# Minibinder design against a phage head-tail adapter protein

Target sequence: MINITKKLRHLVEVYGMSTTTNSLGENDSTPQLLKKAYCEIIPLNSSVKDGKANTENNQHQFKFTFRIKSIQGIKKDWFFLFEDLKYQVIYFNRDFKDNQFMEVFCIRTEE

Starting binder: GPETADEAIARLEPLRKELGPRYMNAYLRAGRTDDPEVKALFDEQQEFQAEAERLIAEARANQ

Folding the sequences together gives this model.
Amino acid sequence: MINITKKLRHLVEVYGMSTTTNSLGENDSTPQLLKKAYCEIIPLNSSVKDGKANTENNQHQFKFTFRIKSIQGIKKDWFFLFEDLKYQVIYFNRDFKDNQFMEVFCIRTEE
Amino acid sequence: GPETADEAIARLEPLRKELGPRYMNAYLRAGRTDDPEVKALFDEQQEFQAEAERLIAEARANQ
């Protein structure tokens, strides 16, 4: 049993986008709650690579780590809701070594 | 000689970790996914991820 499981302690709501046709025959894309999943949330406040060139843009970036099974089907139009704050998915990487975890990089959007 | 899975991961992981921030920064600068730089970086990241997963899987199957 790996210590990583103990780190995945934040429960977030996972939203995807659903396409519906309105009464005018137009296609709309609306958020749909897909599931709740446990993850680890880490702020990416200052990049270690740019030690002198930290910008305000980095202050809203977060890394969410999930077990792959918990986040199957993830797409860039998904977002997470945690403590009433929205985190927009930007990109994600599967961990090559563990094959069990997905790192999802998000931007917290303004309320 | 043929590359082991561990050797492939060691070579590919740093490259993957450089692509993600480039895409994020391009997205933050452009604010839209149809920007040419954002689109090119997205395609590069997708192609890299697919190729990397394929290379690692082949190395594991041959061990």

All structures and binding outcomes here are computed predictions, with no measurements behind them.

## 1. Ala52Ile

Ala52, in the binder's second helix, lay against the target's loop residue Phe96. Carrying Ala52Ile, the binder was predicted to be weaker than its parent, the starting design. It could not be placed reliably on the target, perhaps because a branched side chain crowded Phe96.

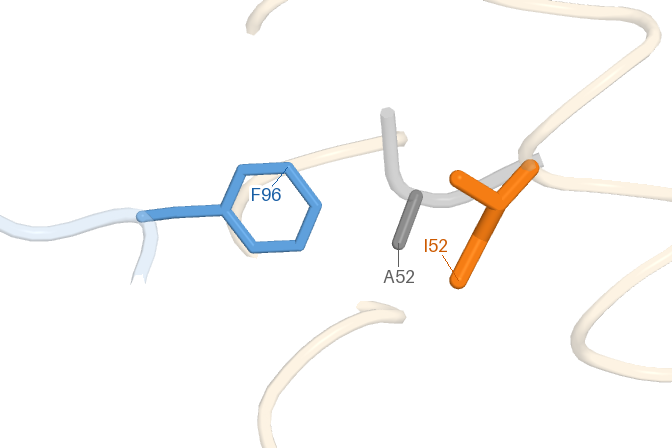
Ala52Ile near target Phe96, with the old side chain gray, the new one orange and target residues blue. These views use one predicted model apiece and draw its polar contacts as dashes; a bond that most other predictions lack is treated as absent in the text.

## 2. Tyr23Trp

Tyr23, in the first helix, rested on the target's strand residues Ile90 and Tyr91. The mutant's predicted affinity sank below the parent's. No dependable binding arrangement emerged, and the indole may have been too bulky here.

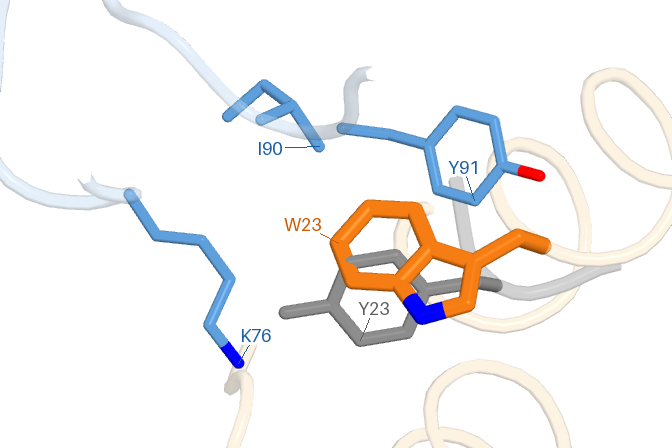
Tyr23Trp with target Lys76, Ile90 and Tyr91.

## 3. Gly20Val, Tyr23Leu

Gly20 only grazed target Tyr91, while Tyr23 covered Ile90 and Tyr91. Given both mutations, the model expected improved binding, and this mutant became the parent. Val20 reached target Phe105, and Leu23 kept the tyrosine's partners. Binder Arg16 gained a salt bridge to target Glu103, and binder Gln45 a backbone hydrogen bond to target Tyr91. Aliphatic side chains plausibly fitted this hydrophobic patch better, though neither mutation was tested alone.

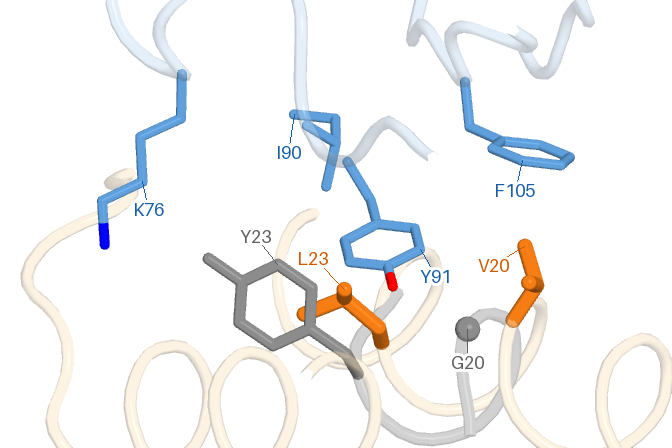
Gly20Val and Tyr23Leu with target Ile90, Tyr91 and Phe105.

## 4. Arg16Gln, Phe42Leu

Arg16 touched target Phe96, hydrogen-bonded to Asn93 and the Arg94 backbone, and paired with Glu103. Phe42 met target Lys76 and Tyr91. The mutations made little difference to predicted binding, and the parent stayed. Gln16 kept only target Phe96, and Leu42 only Tyr91. New contacts elsewhere, including binder Leu12 with target Phe96, may have offset the losses.

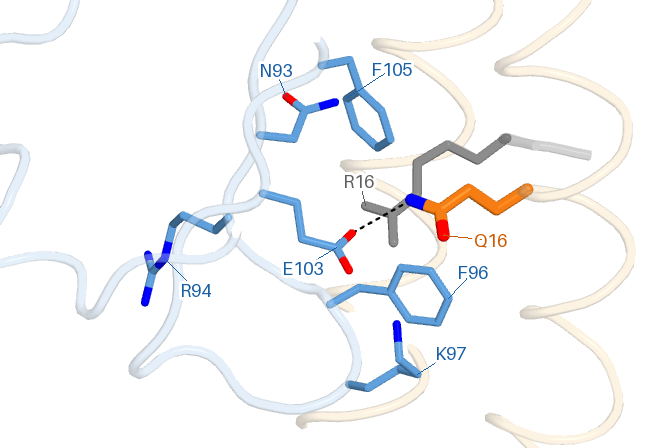
Arg16Gln with target Asn93, Arg94, Phe96 and Glu103.

## 5. Arg16Gln, Tyr27Arg, Leu28Tyr, Phe48Leu

Arg16 held its polar network, Tyr27 lay on target Ile90 and Ile107, Leu28 met Asn57 and Ile107, and Phe48 brushed Phe96. This mutant was probably a weaker binder than the parent. Its pose shifted: Gln16 hydrogen-bonded to target Tyr91, Tyr28 reached target His60, and binder Ile9 and Glu13 left target Phe96. Loosening the hold on that ring may have mattered, but no single mutation could be blamed.

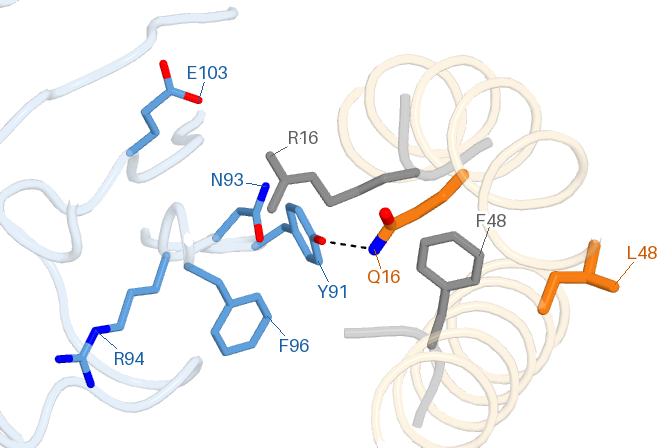
Arg16Gln and Phe48Leu with target Tyr91, Asn93 and Phe96.

## 6. Val20Ala, Asn25Lys, Gln49Lys, Arg60Lys

Val20 touched target Phe105, and Asn25 skimmed Gln61. Gln49 and Arg60 hydrogen-bonded to the target backbone at Arg94 and Phe96, respectively. Predicted affinity fell far below the parent's, and the mutant found no convincing pose. Reduced hydrophobic contact, disturbed hydrogen bonds and positive charge near target Arg94 could all have contributed.

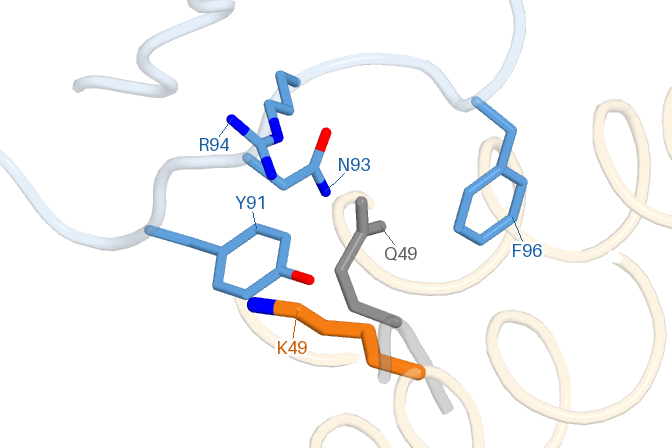
Gln49Lys with target Asn93, Arg94 and Phe96.

## 7. Gln45Asn

Gln45, in the second helix, lay against target Tyr91 and made a backbone hydrogen bond with it. With Gln45Asn, the model expected stronger binding, and the mutant became the parent. Asn45 kept both interactions, while binder Val20 gained target Tyr91 and binder Arg60 bonded to the target's Lys97 backbone. The shorter amide may have let the helices settle closer to the target.

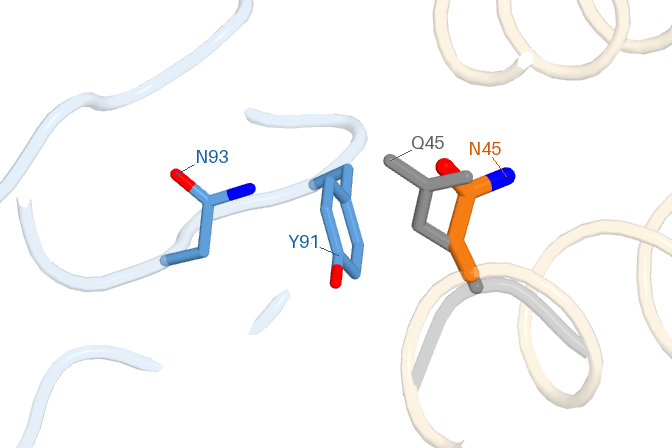
Gln45Asn with target Tyr91 and Asn93.

## 8. Leu12Phe, Asn25Lys, Leu28Ile, Gln49Arg

Leu12 grazed target Phe96, Asn25 hydrogen-bonded to Gln61, Leu28 met Asn57 and Ile107, and Gln49 bonded to Asn93 and the Arg94 backbone. The result was a large loss in predicted binding. Phe12 engaged target Phe96, but Lys25 had no lasting partner, and binder Asn45 lost its hydrogen bond. Arg49 sat close to target Arg94, suggesting charge repulsion. Both mutants with a basic residue at 49 also carried Asn25Lys, however, so that cause was not isolated.

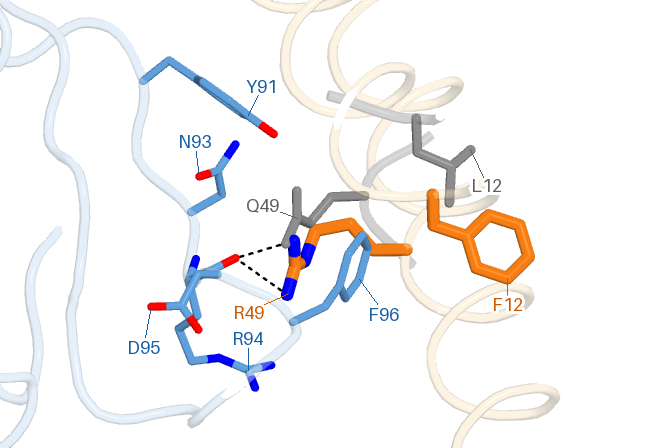
Leu12Phe and Gln49Arg with target Asn93, Arg94 and Phe96.

## 9. Glu13Gln, Leu28Ile

Glu13 leaned on target Phe96, and Leu28 on Asn57 and Ile107. Carrying these mutations, the binder was probably weaker than the parent. Gln13 and Ile28 kept those partners, and Ile28 added target Gln61, so the contacts did not explain the decline. Isoleucine's lower helix propensity was one possibility.

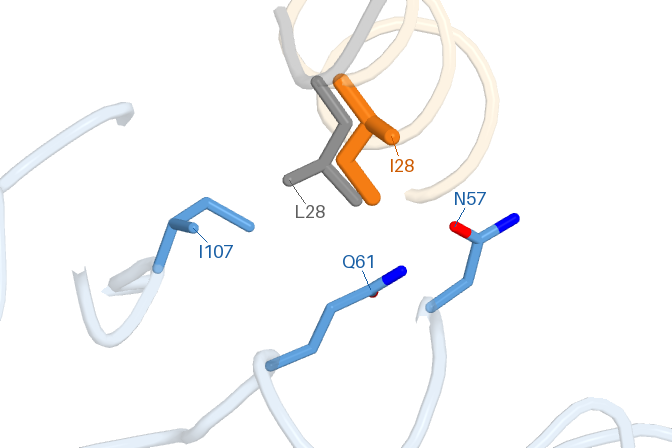
Leu28Ile with target Asn57, Gln61 and Ile107.

## 10. Glu13Ile, Met24Trp, Phe42Trp, Asn45Ile

Met24 nestled among target Gln61, Ile90, Phe105, Cys106 and Ile107. Glu13 touched target Phe96, Phe42 met Lys76 and Tyr91, and Asn45 bonded to Tyr91. The mutant's predicted affinity dropped steeply, leaving no trustworthy pose. The tryptophans may have overfilled their sites, although losing the amide at 45 could also have hurt.

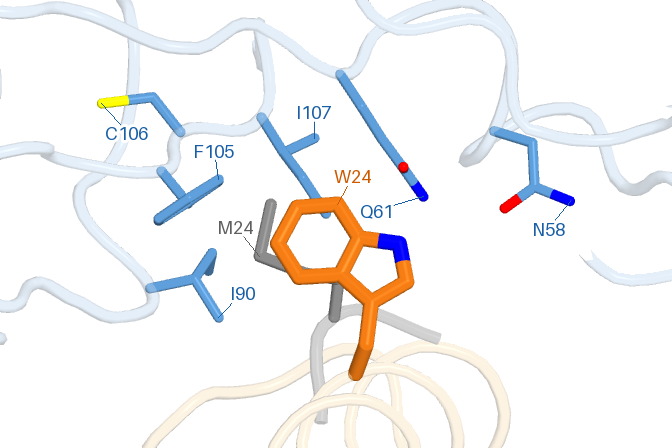
Met24Trp with target Gln61, Ile90, Phe105 and Ile107.

## 11. Phe42Tyr

Phe42, in the second helix, rested against target Lys76 and Tyr91. Given Phe42Tyr, the model expected essentially unaltered binding, and the parent was retained. Tyr42 kept the same partners, and its hydroxyl apparently added little.

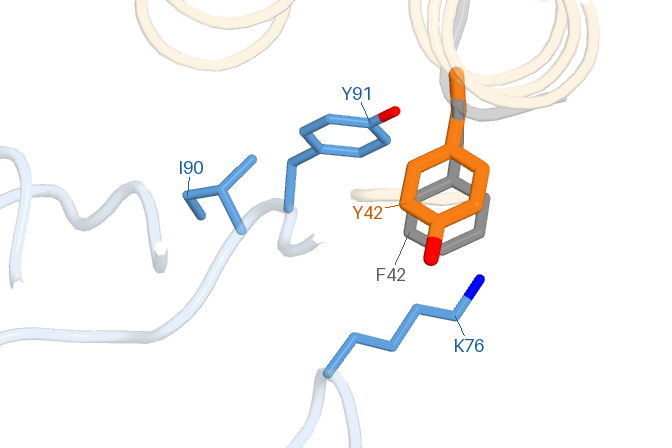
Phe42Tyr with target Lys76, Ile90 and Tyr91.

## 12. Ile56Val

Ile56, further along that helix, contacted target Phe96. Trimming it to valine brought a large loss in predicted binding. Val56 still touched the ring, but binder Glu13 lost it, and binder Arg16 let go of target Asn93. The extra carbon of isoleucine probably helped seat Phe96 between the helices, supporting the neighboring contacts.

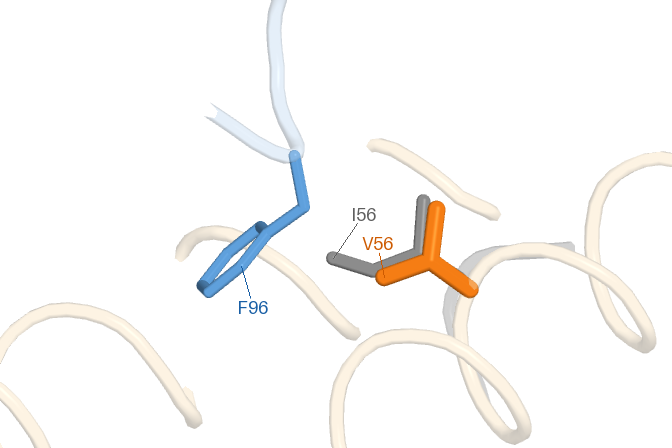
Ile56Val with target Phe96.

## 13. Glu13Gln, Glu53Ser

Glu13 touched target Phe96, while Glu53 made only marginal contact with Arg94. The mutant was predicted to be a far weaker binder than the parent. Gln13 stayed on the ring, Ser53 had no regular partner, and binder Gln49 lost its bond to the target's Arg94 backbone. Removing negative charge near the target's Arg94 and Lys97 may have weakened electrostatic attraction.

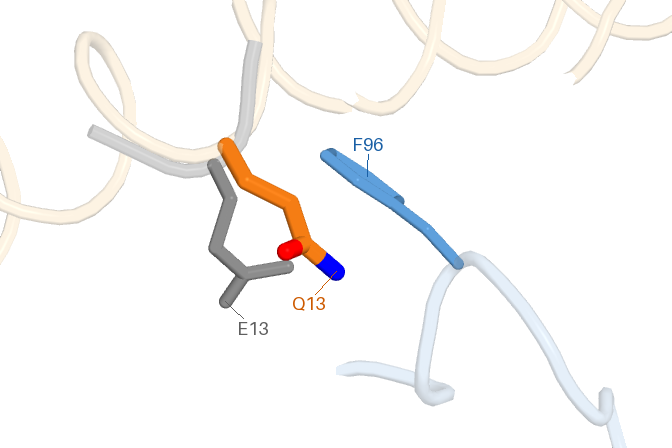
Glu13Gln with target Phe96.

## 14. Glu13Lys, Leu28Phe

In the parent, Glu13 met target Phe96, and Leu28 met Asn57 and Ile107. The mutant's modelled affinity sank far below the parent's. Lys13 hardly reached the ring, Phe28 traded target Ile107 for His60, and binder Arg16 lost its hydrogen bond to target Asn93. Charge reversal near a basic loop, a poorly fitting aromatic ring, or both could have been responsible.

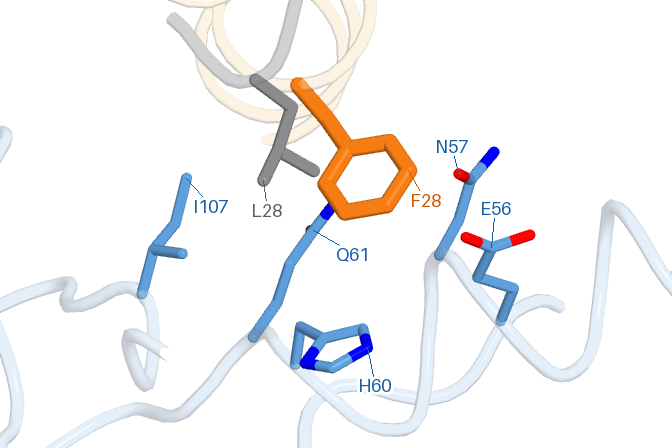
Leu28Phe with target Asn57, His60 and Ile107.

## 15. Glu13Gln, Met24Leu, Thr33Gln, Phe42Tyr

Glu13 touched target Phe96, Met24 sat among the strand residues around Ile90 and Phe105, and Phe42 met Lys76 and Tyr91. Thr33, in the binder's loop, had no consistent target contact. Given these mutations, the model expected improved binding, and this mutant became the parent.

Gln13 and Tyr42 kept their partners, while Leu24 retained target Gln61, Ile90 and Phe105 but gave up Cys106 and Ile107. Gln33 lay against target Lys76 and hydrogen-bonded to the backbone of Lys76 and Val89. This new anchor was a plausible source of the gain, though it was never tested alone.

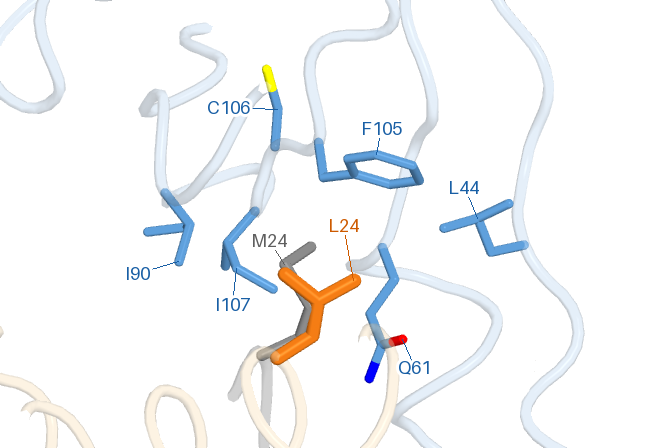
Met24Leu with target Gln61, Ile90, Phe105 and Ile107.

## 16. Pro21Arg

Pro21, in the first helix, made no sustained contact with the target. The mutation caused a large loss in predicted binding, and the complex could not be modelled with confidence. Contacts offered no explanation, but proline may have set the local helix geometry.

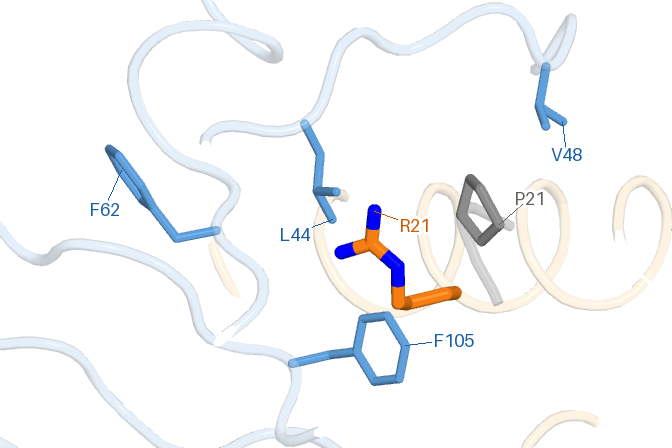
Pro21Arg laid onto the parent's pose, with target Leu44, Val48, Phe62 and Phe105.

## What the target wants

Mutant 15 was the best design, with a confidently modelled interface and far better predicted binding than the start. It carried Glu13Gln, Gly20Val, Tyr23Leu, Met24Leu, Thr33Gln, Phe42Tyr and Gln45Asn.

Final binder: GPETADEAIARLQPLRKELVPRLLNAYLRAGRQDDPEVKALYDENQEFQAEAERLIAEARANQ

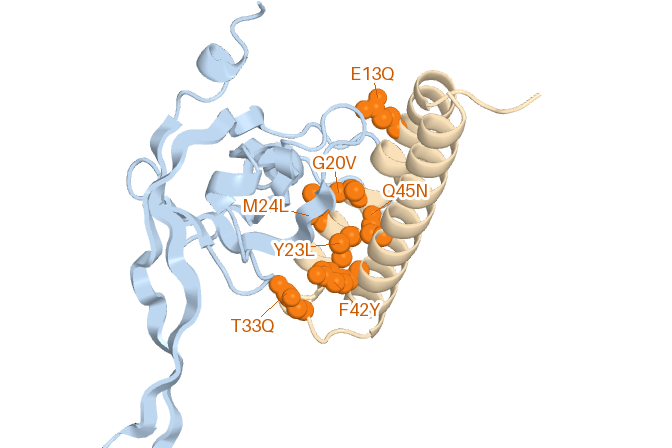
The final complex, with the target pale blue, the binder pale orange and side chains that differ from the start as orange spheres.

The predictions favored a close-fitting pocket for target Phe96, lined by binder Ile9, Leu12, Gln13, Arg16, Ala52 and Ile56. Position 52 did better small, and position 56 needed isoleucine's bulk. Over the target's Ile90, Tyr91, Phe105 and Ile107, they favored medium aliphatic side chains at binder positions 20, 23, 24 and 28, alongside Tyr27. Phenylalanine and tyrosine served equally at 42.

Around these patches, the models favored neutral amides at binder positions 25, 33, 45 and 49, with Arg60 bonding to the target's loop backbone. Arg16 made a rich polar network, but its replacement was tolerated in one mutant.

The predictions argued against tryptophan at 23 and arginine in place of Pro21. Evidence from combined mutations also discouraged tryptophan at 24 or 42, replacing Leu28 or Glu53, and adding positive charge at 13, 25 or 49.